Interviewer: What is the target?

Designer: A glyoxalase-like domain-containing protein from Myxococcota, possibly just one domain of it.

Interviewer: And the site?

Designer: It spans a helical stretch from L69 to E77, strand residues L91 and F97, and loops at G88–P89 and I115–A119. All structures and effects here come from a prediction model, and real binding may differ.

Interviewer: The target sequence is: MQHSVELVMMQAREVAPTAAFYVEALGFEHLGGDADGATLQRGSLQLVIQRDPEFTPASGPRVHVPVELPTLESVWEHDRASNPDLPGPQLAAGGIFEYLTRDPAGNVVRLKAPIPTSAPPTPR

The starting binder, a nanobody numbered sequentially along its chain, is: QVQLQESGGGLVQAGGSLRLSCAASGSISVGRIFGWYRQAPGKQREFVAISLIRLSMYAGSVKGRFTISRDNAKNTVYLQMNSLEPEDTAVYYCNVFENGQLYWGQGTQVTVSA

The predicted pose of the binder on its target:
Amino acid sequence: MQHSVELVMMQAREVAPTAAFYVEALGFEHLGGDADGATLQRGSLQLVIQRDPEFTPASGPRVHVPVELPTLESVWEHDRASNPDLPGPQLAAGGIFEYLTRDPAGNVVRLKAPIPTSAPPTPR
Amino acid sequence: QVQLQESGGGLVQAGGSLRLSCAASGSISVGRIFGWYRQAPGKQREFVAISLIRLSMYAGSVKGRFTISRDNAKNTVYLQMNSLEPEDTAVYYCNVFENGQLYWGQGTQVTVSA
Repeated sequence: MQHSVELVMMQAREVAPTAAFYVEALGFEHLGGDADGATLQRGSLQLVIQRDPEFTPASGPRVHVPVELPTLESVWEHDRASNPDLPGPQLAAGGIFEYLTRDPAGNVVRLKAPIPTSAPPTPR
Repeated sequence: QVQLQESGGGLVQAGGSLRLSCAASGSISVGRIFGWYRQAPGKQREFVAISLIRLSMYAGSVKGRFTISRDNAKNTVYLQMNSLEPEDTAVYYCNVFENGQLYWGQGTQVTVSA
């Protein structure tokens, strides 16, 4: 059965290292591709990376990726190893942690992870 | 199954400090996510602090005053609360998220007098 898929088109000067970031750090599945393009999927989110040797990334988020908190922590820790002044994750409204990172092509990626919560037990 | 028991609440003057403890049954795994939440009368429960493997995060209203920590040998997570304000008055709950399941303590009362 097929589900509704959100498609995001993105560019990169080098496709392979960009695709590897989404596969290895964020858990995307590599659906296929070559040096000129790749298609990746994670849940209902599909990314199509197209090679553009003159690509210059924009400053705003290109894609929003829902992740679990441990994945968000792992990405943040990796980024801060080479740039310890990076802003950490922020708590947004609705109990969602957010963290802005960049893929190897420089595209801004917003990671979103909910705090695991439920209603507290009812007092007796 | 995990059972949690909070302790360390009480009455304290504004500007004072308290240290809450939350003891968990069984051993604490490295991947457990611990949190502290609070609920004042007539308000919704609100997030206070969360502890991941290496990252601790706080609500803006408590950042810089509260510190979450854990002692894996004692299966215990702590909340050190400094510079307490009357607005911190609430029942404080700890929780743990493990293996897709969320477990709650029964809560401990913190009252901060002016």

What happens with the binder mutations I33Y, L52F, L55R and F97Y?

Designer: They are expected to reduce affinity sharply. Originally, I33 in CDR1 rests on target P70, and the binder's F97 in CDR3 on target P116. In CDR2, L52 lies against target L69 and E73, and L55 against E73, W76 and P89. Larger replacements may crowd these contacts, but the model cannot place this design reliably.

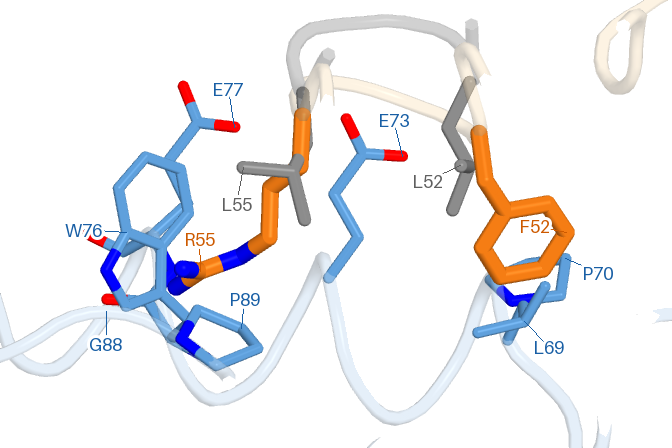
L52F and L55R overlaid on the earlier pose near target L69, E73 and W76, with old side chains gray, new ones orange and target residues blue. Throughout, dashed lines are the polar contacts of just the one model drawn; only those that persist from model to model count as bonds in the text.

Interviewer: How about M57L in CDR2?

Designer: That is expected to enhance affinity, so we keep it. Leucine retains methionine's contacts with target P89 and F97 but not Q90. Binder Y37 also loses its packing on target T117, and binder I50 on target F97. The contacts don't explain the gain, though a less flexible hydrophobic side chain may suit this patch.

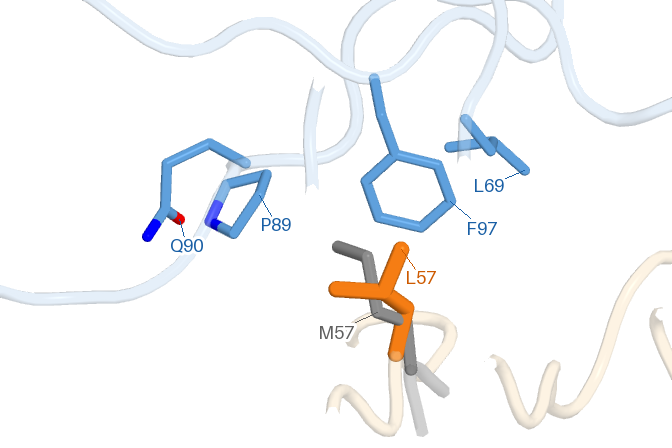
M57L beside target P89, Q90 and F97.

Interviewer: On that design, what about I50L, L52Q, L55H and L57V?

Designer: Expect a large reduction in affinity, with no dependable pose. Binder I50 only grazes the target, but the other CDR2 mutations put polar groups against target L69 and W76 and shorten the reach toward P89. Any of these could contribute.

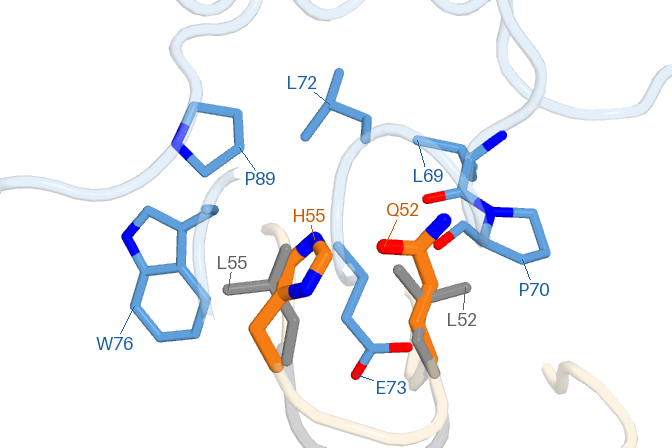
L55H and L52Q overlaid on the earlier pose near target L69, E73 and W76.

Interviewer: And I33V, L52V, I53L and R54G?

Designer: Affinity is expected to fall steeply, and the binder's placement becomes uncertain. In the best design so far, the backbone of binder residues 53 to 55 hydrogen-bonds to target E73, while R54 forms a salt bridge with target E77. Glycine removes that charge and may loosen the loop, although no mutation is isolated here.

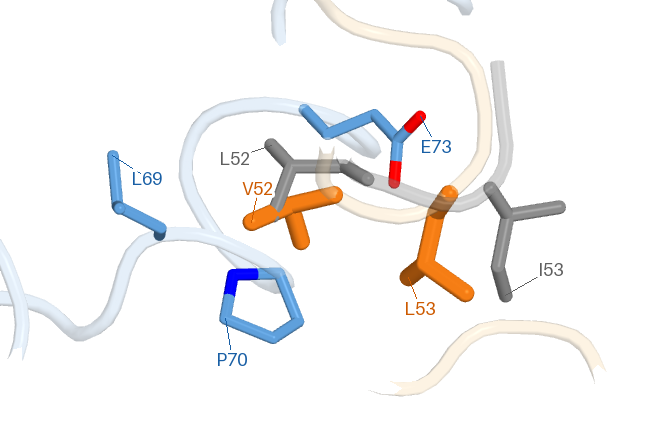
I53L and L52V overlaid on the earlier pose near target L69, P70 and E73.

Interviewer: What does L52P do alone?

Designer: It is expected to reduce affinity greatly, leaving no trustworthy pose. Proline lacks leucine's reach toward target L69 and E73. It also constrains the backbone, which may distort the adjacent stretch that bonds to E73.

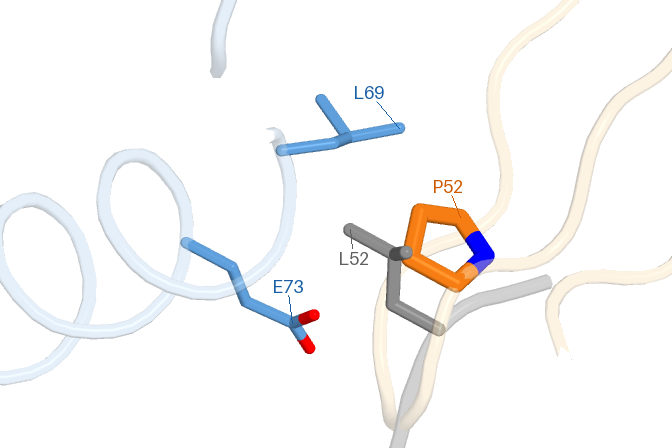
L52P beside target L69 and E73.

Interviewer: Suppose we combine I50T, I53L, R54Y and L55I.

Designer: Much lower affinity is expected, and the model finds no convincing arrangement. Tyrosine cannot replace arginine's salt bridge to target E77, and isoleucine branches closer to the backbone than leucine, perhaps fitting poorly against target W76. The effects can't be separated.

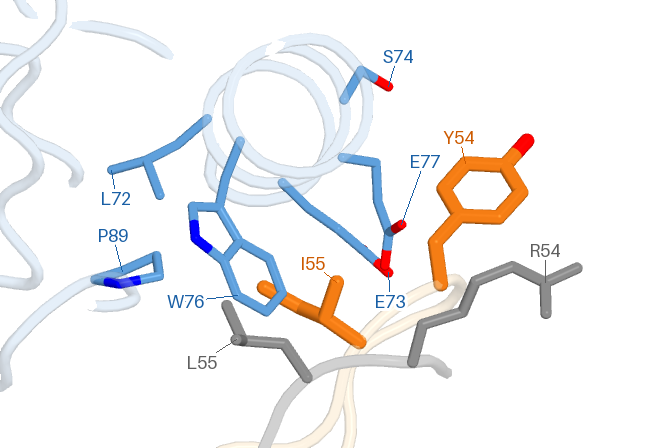
L55I and R54Y near target E73, W76 and E77.

Interviewer: And L55F by itself?

Designer: This mutation is expected to cut affinity severely. Leucine nestles against target E73, W76 and P89, whereas phenylalanine yields no reliable pose. Both are hydrophobic, so I infer that size or shape matters here.

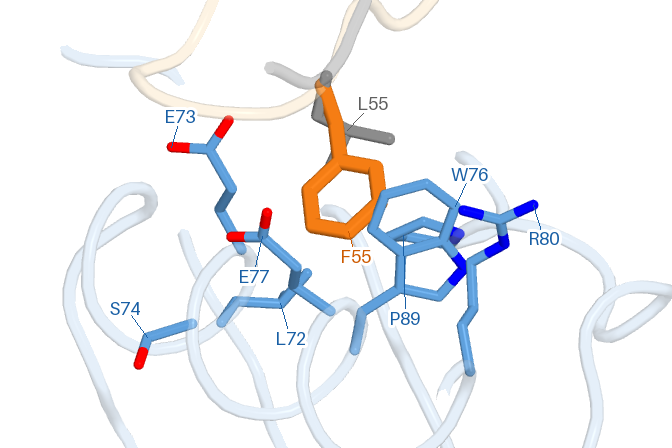
L55F overlaid on the earlier pose near target E73, W76 and P89.

Interviewer: What about S29E, F34M, L57A and L102D?

Designer: Together they are expected to reduce affinity. Binder positions 29 and 34, in CDR1, make no lasting target contact before or after. In CDR3, D102 stays against target T117 and adds a hydrogen bond to the S118 backbone. But A57 keeps only target F97, losing P89, and the pose shifts, with binder L55 no longer packing on target E73. Lost packing may outweigh the new bond.

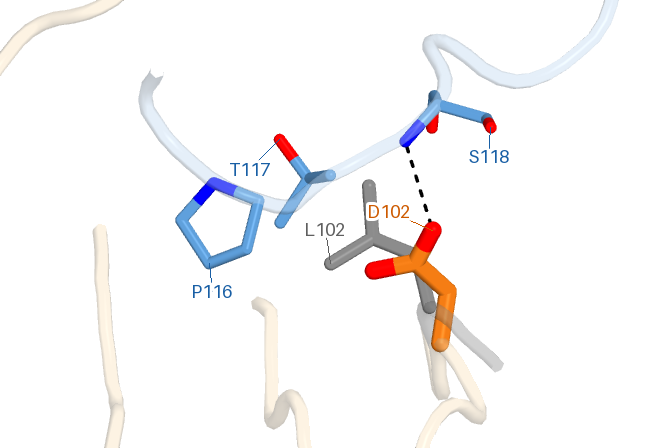
L102D beside target P116, T117 and S118.

Interviewer: How do I33Y, I50G, R54Y and L102S fare?

Designer: A major drop in affinity is expected, with the pose unresolved. They add bulk at target P70, remove the charge facing E77 and trim hydrophobic side chains near P116 and T117. Which matters most is unclear.

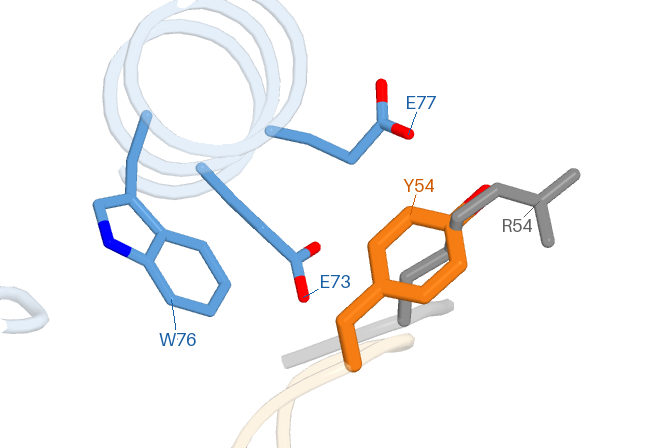
R54Y near target E73, W76 and E77.

Interviewer: Take F34M, R54K and L102N.

Designer: These are expected to enhance affinity, and all carry forward. Lysine preserves the salt bridge to target E77 and the backbone bond to E73, while its packing moves from E77 to E73. A positive charge plausibly suits this acidic helix. N102 trades packing on target T117 for a hydrogen bond to its backbone, and M34 still has no stable target contact. The credit belongs to the combination.

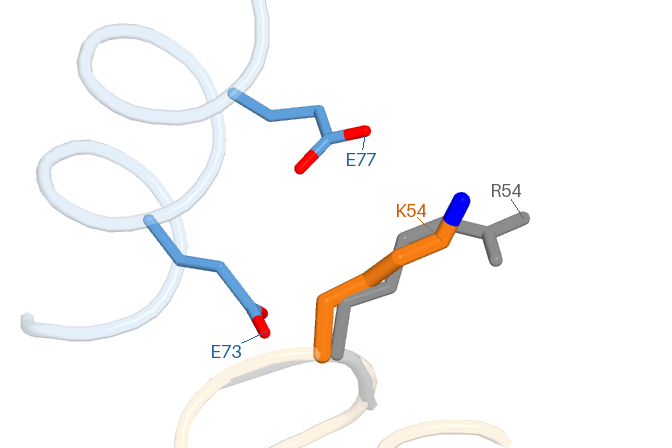
R54K beside target E73 and E77.

Interviewer: What about V30I in CDR1?

Designer: Affinity is expected to stay about the same. Neither side chain consistently touches the target, although binder framework residue R45 picks up a contact with target P121. The best design so far stands.

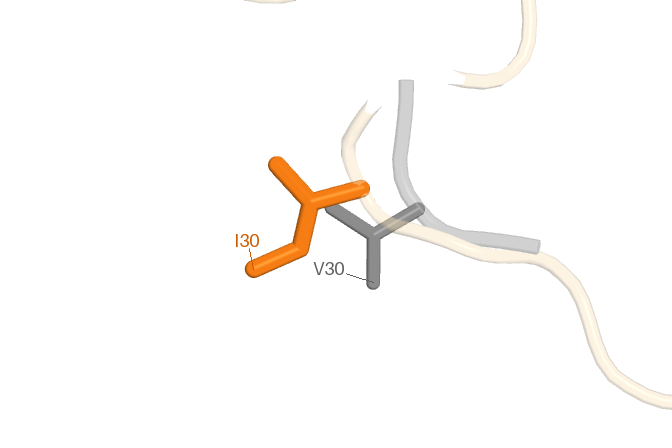
V30I, with no target residue close enough to be drawn.

Interviewer: And L55D?

Designer: It is expected to reduce affinity drastically, and no credible pose emerges. Aspartate gives up leucine's hydrophobic surface against target W76 and P89 and brings a negative charge near E73 and E77. With the phenylalanine result, this suggests the spot needs both suitable shape and nonpolar character.

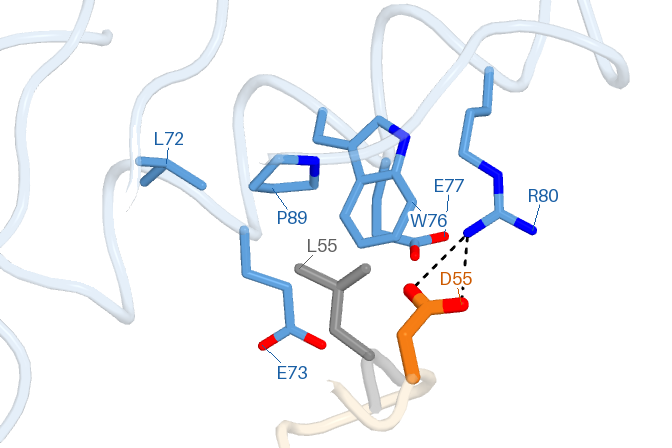
L55D near target E73, W76, E77 and P89.

Interviewer: What comes of S29G, V30I, I33V and N102L?

Designer: Enhanced affinity is expected, making this the best design so far. The restored L102 exchanges asparagine's hydrogen bond for packing on target P116 and T117. V33 still rests on target P70, while G29 and I30 make no steady contact. Elsewhere, binder R32 now lies against P70 and forms a salt bridge with target E73, and binder Y37 bonds to the P116 backbone. CDR1 may be settling differently, but no single mutation can be credited.

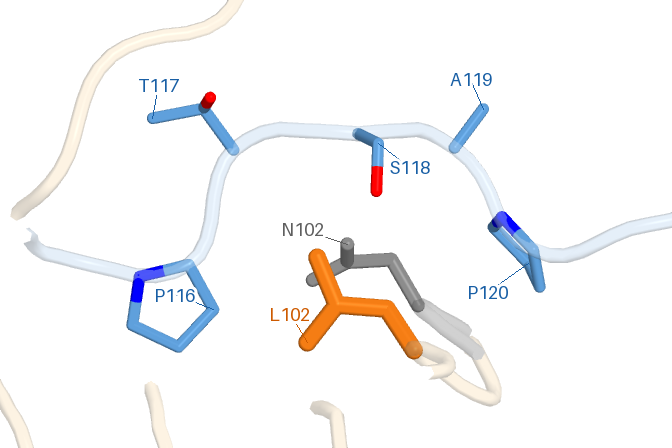
N102L near target P116, T117 and S118.

Interviewer: What does L55F do in this background?

Designer: Again, affinity is expected to drop sharply, without a reliable pose. The ring apparently cannot substitute for leucine against target E73, W76 and P89, even with the changes elsewhere.

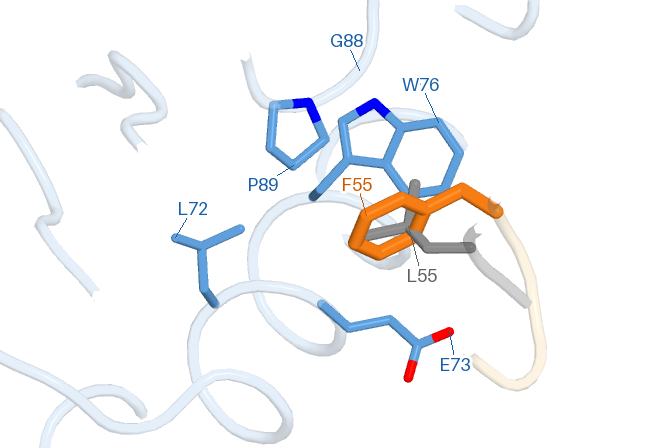
L55F near target E73, W76 and P89.

Interviewer: And R32D in CDR1?

Designer: That is expected to reduce affinity. Arginine packs on target P70, hydrogen-bonds to its backbone and pairs with E73. Aspartate keeps none of this, probably because it is shorter and shares E73's charge. New framework contacts, binder R45 with target P120 and binder F47 with target L91, apparently don't compensate.

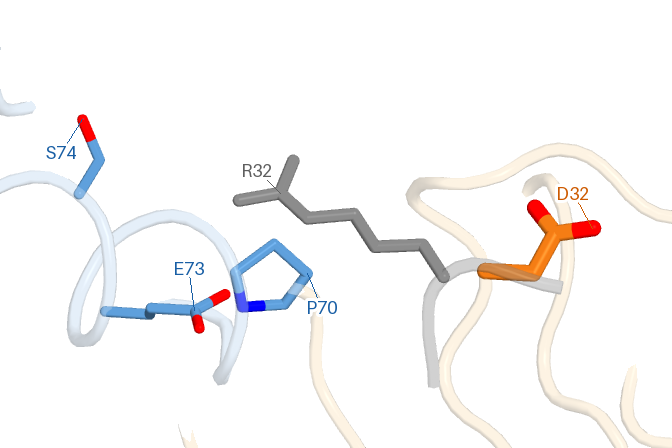
R32D near target P70, E73 and S74.

Interviewer: What about its neighbor, with V33A?

Designer: The expected reduction in affinity is large. Alanine loses valine's contact with target P70, and binder R32 loses its own packing there and its salt bridge to E73, although binder I50 gains target P116. Valine may therefore both cover the proline and help position the arginine.

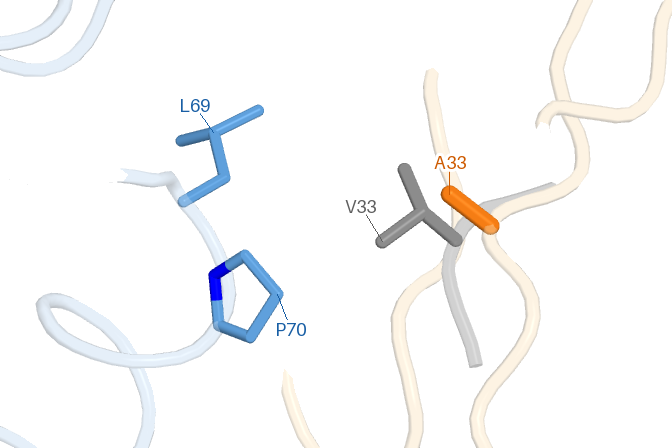
V33A near target L69 and P70.

Interviewer: And V33T, L52Q, L57T and F97V on the binder?

Designer: They are expected to reduce affinity substantially, and the model cannot settle on a pose. Polar groups replace hydrophobic ones against target P70, L69 and P89, and the ring on target P116 is removed. Weaker packing is a plausible cause, though I can't assign it to one position.

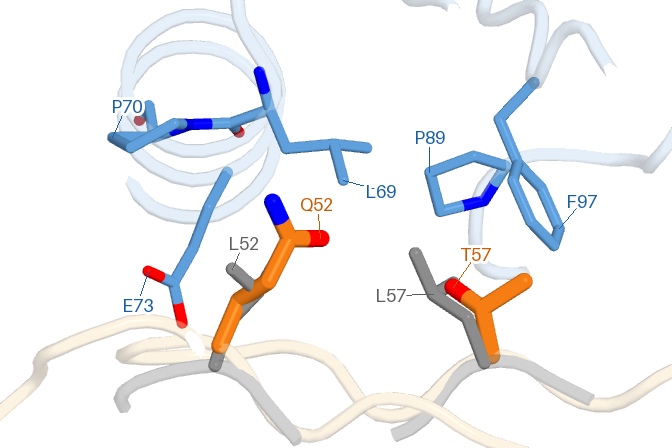
L52Q and L57T overlaid on the earlier pose near target L69, E73, P89 and F97.

Interviewer: Which design is best overall?

Designer: The one differing from the start by S29G, V30I, I33V, F34M, R54K and M57L. Its expected affinity is far higher, though the model is only moderately confident of the interface.

Its sequence is: QVQLQESGGGLVQAGGSLRLSCAASGSIGIGRVMGWYRQAPGKQREFVAISLIKLSLYAGSVKGRFTISRDNAKNTVYLQMNSLEPEDTAVYYCNVFENGQLYWGQGTQVTVSA

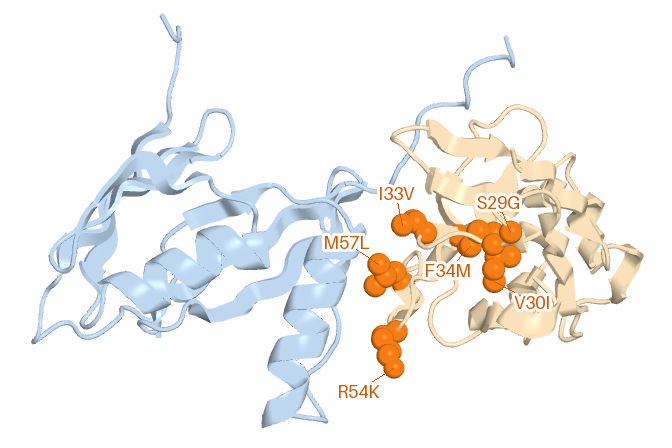
The final complex, with the target pale blue, the binder pale orange and side chains that differ from the start as orange spheres.

Interviewer: So what does this target want from a binder?

Designer: The predictions favor leucines at binder positions 52, 55 and 57, covering target L69, W76, P89 and F97, with the backbone of 53 to 55 bonded to target E73. They favor positive side chains facing the acidic helix: R32 paired with E73, and K54 near E77, though that salt bridge is absent from the final model. Position 33 suits a branched hydrophobic residue, such as valine, on target P70. Binder Y37, F47, F97 and L102 cover the target's I115–T117 loop, with less evidence about what each requires.

The predictions argue against proline at 52, phenylalanine or aspartate at 55, aspartate at 32 and alanine at 33. Every design that replaces L52 or L55 has much lower expected affinity, so those are the leucines to preserve.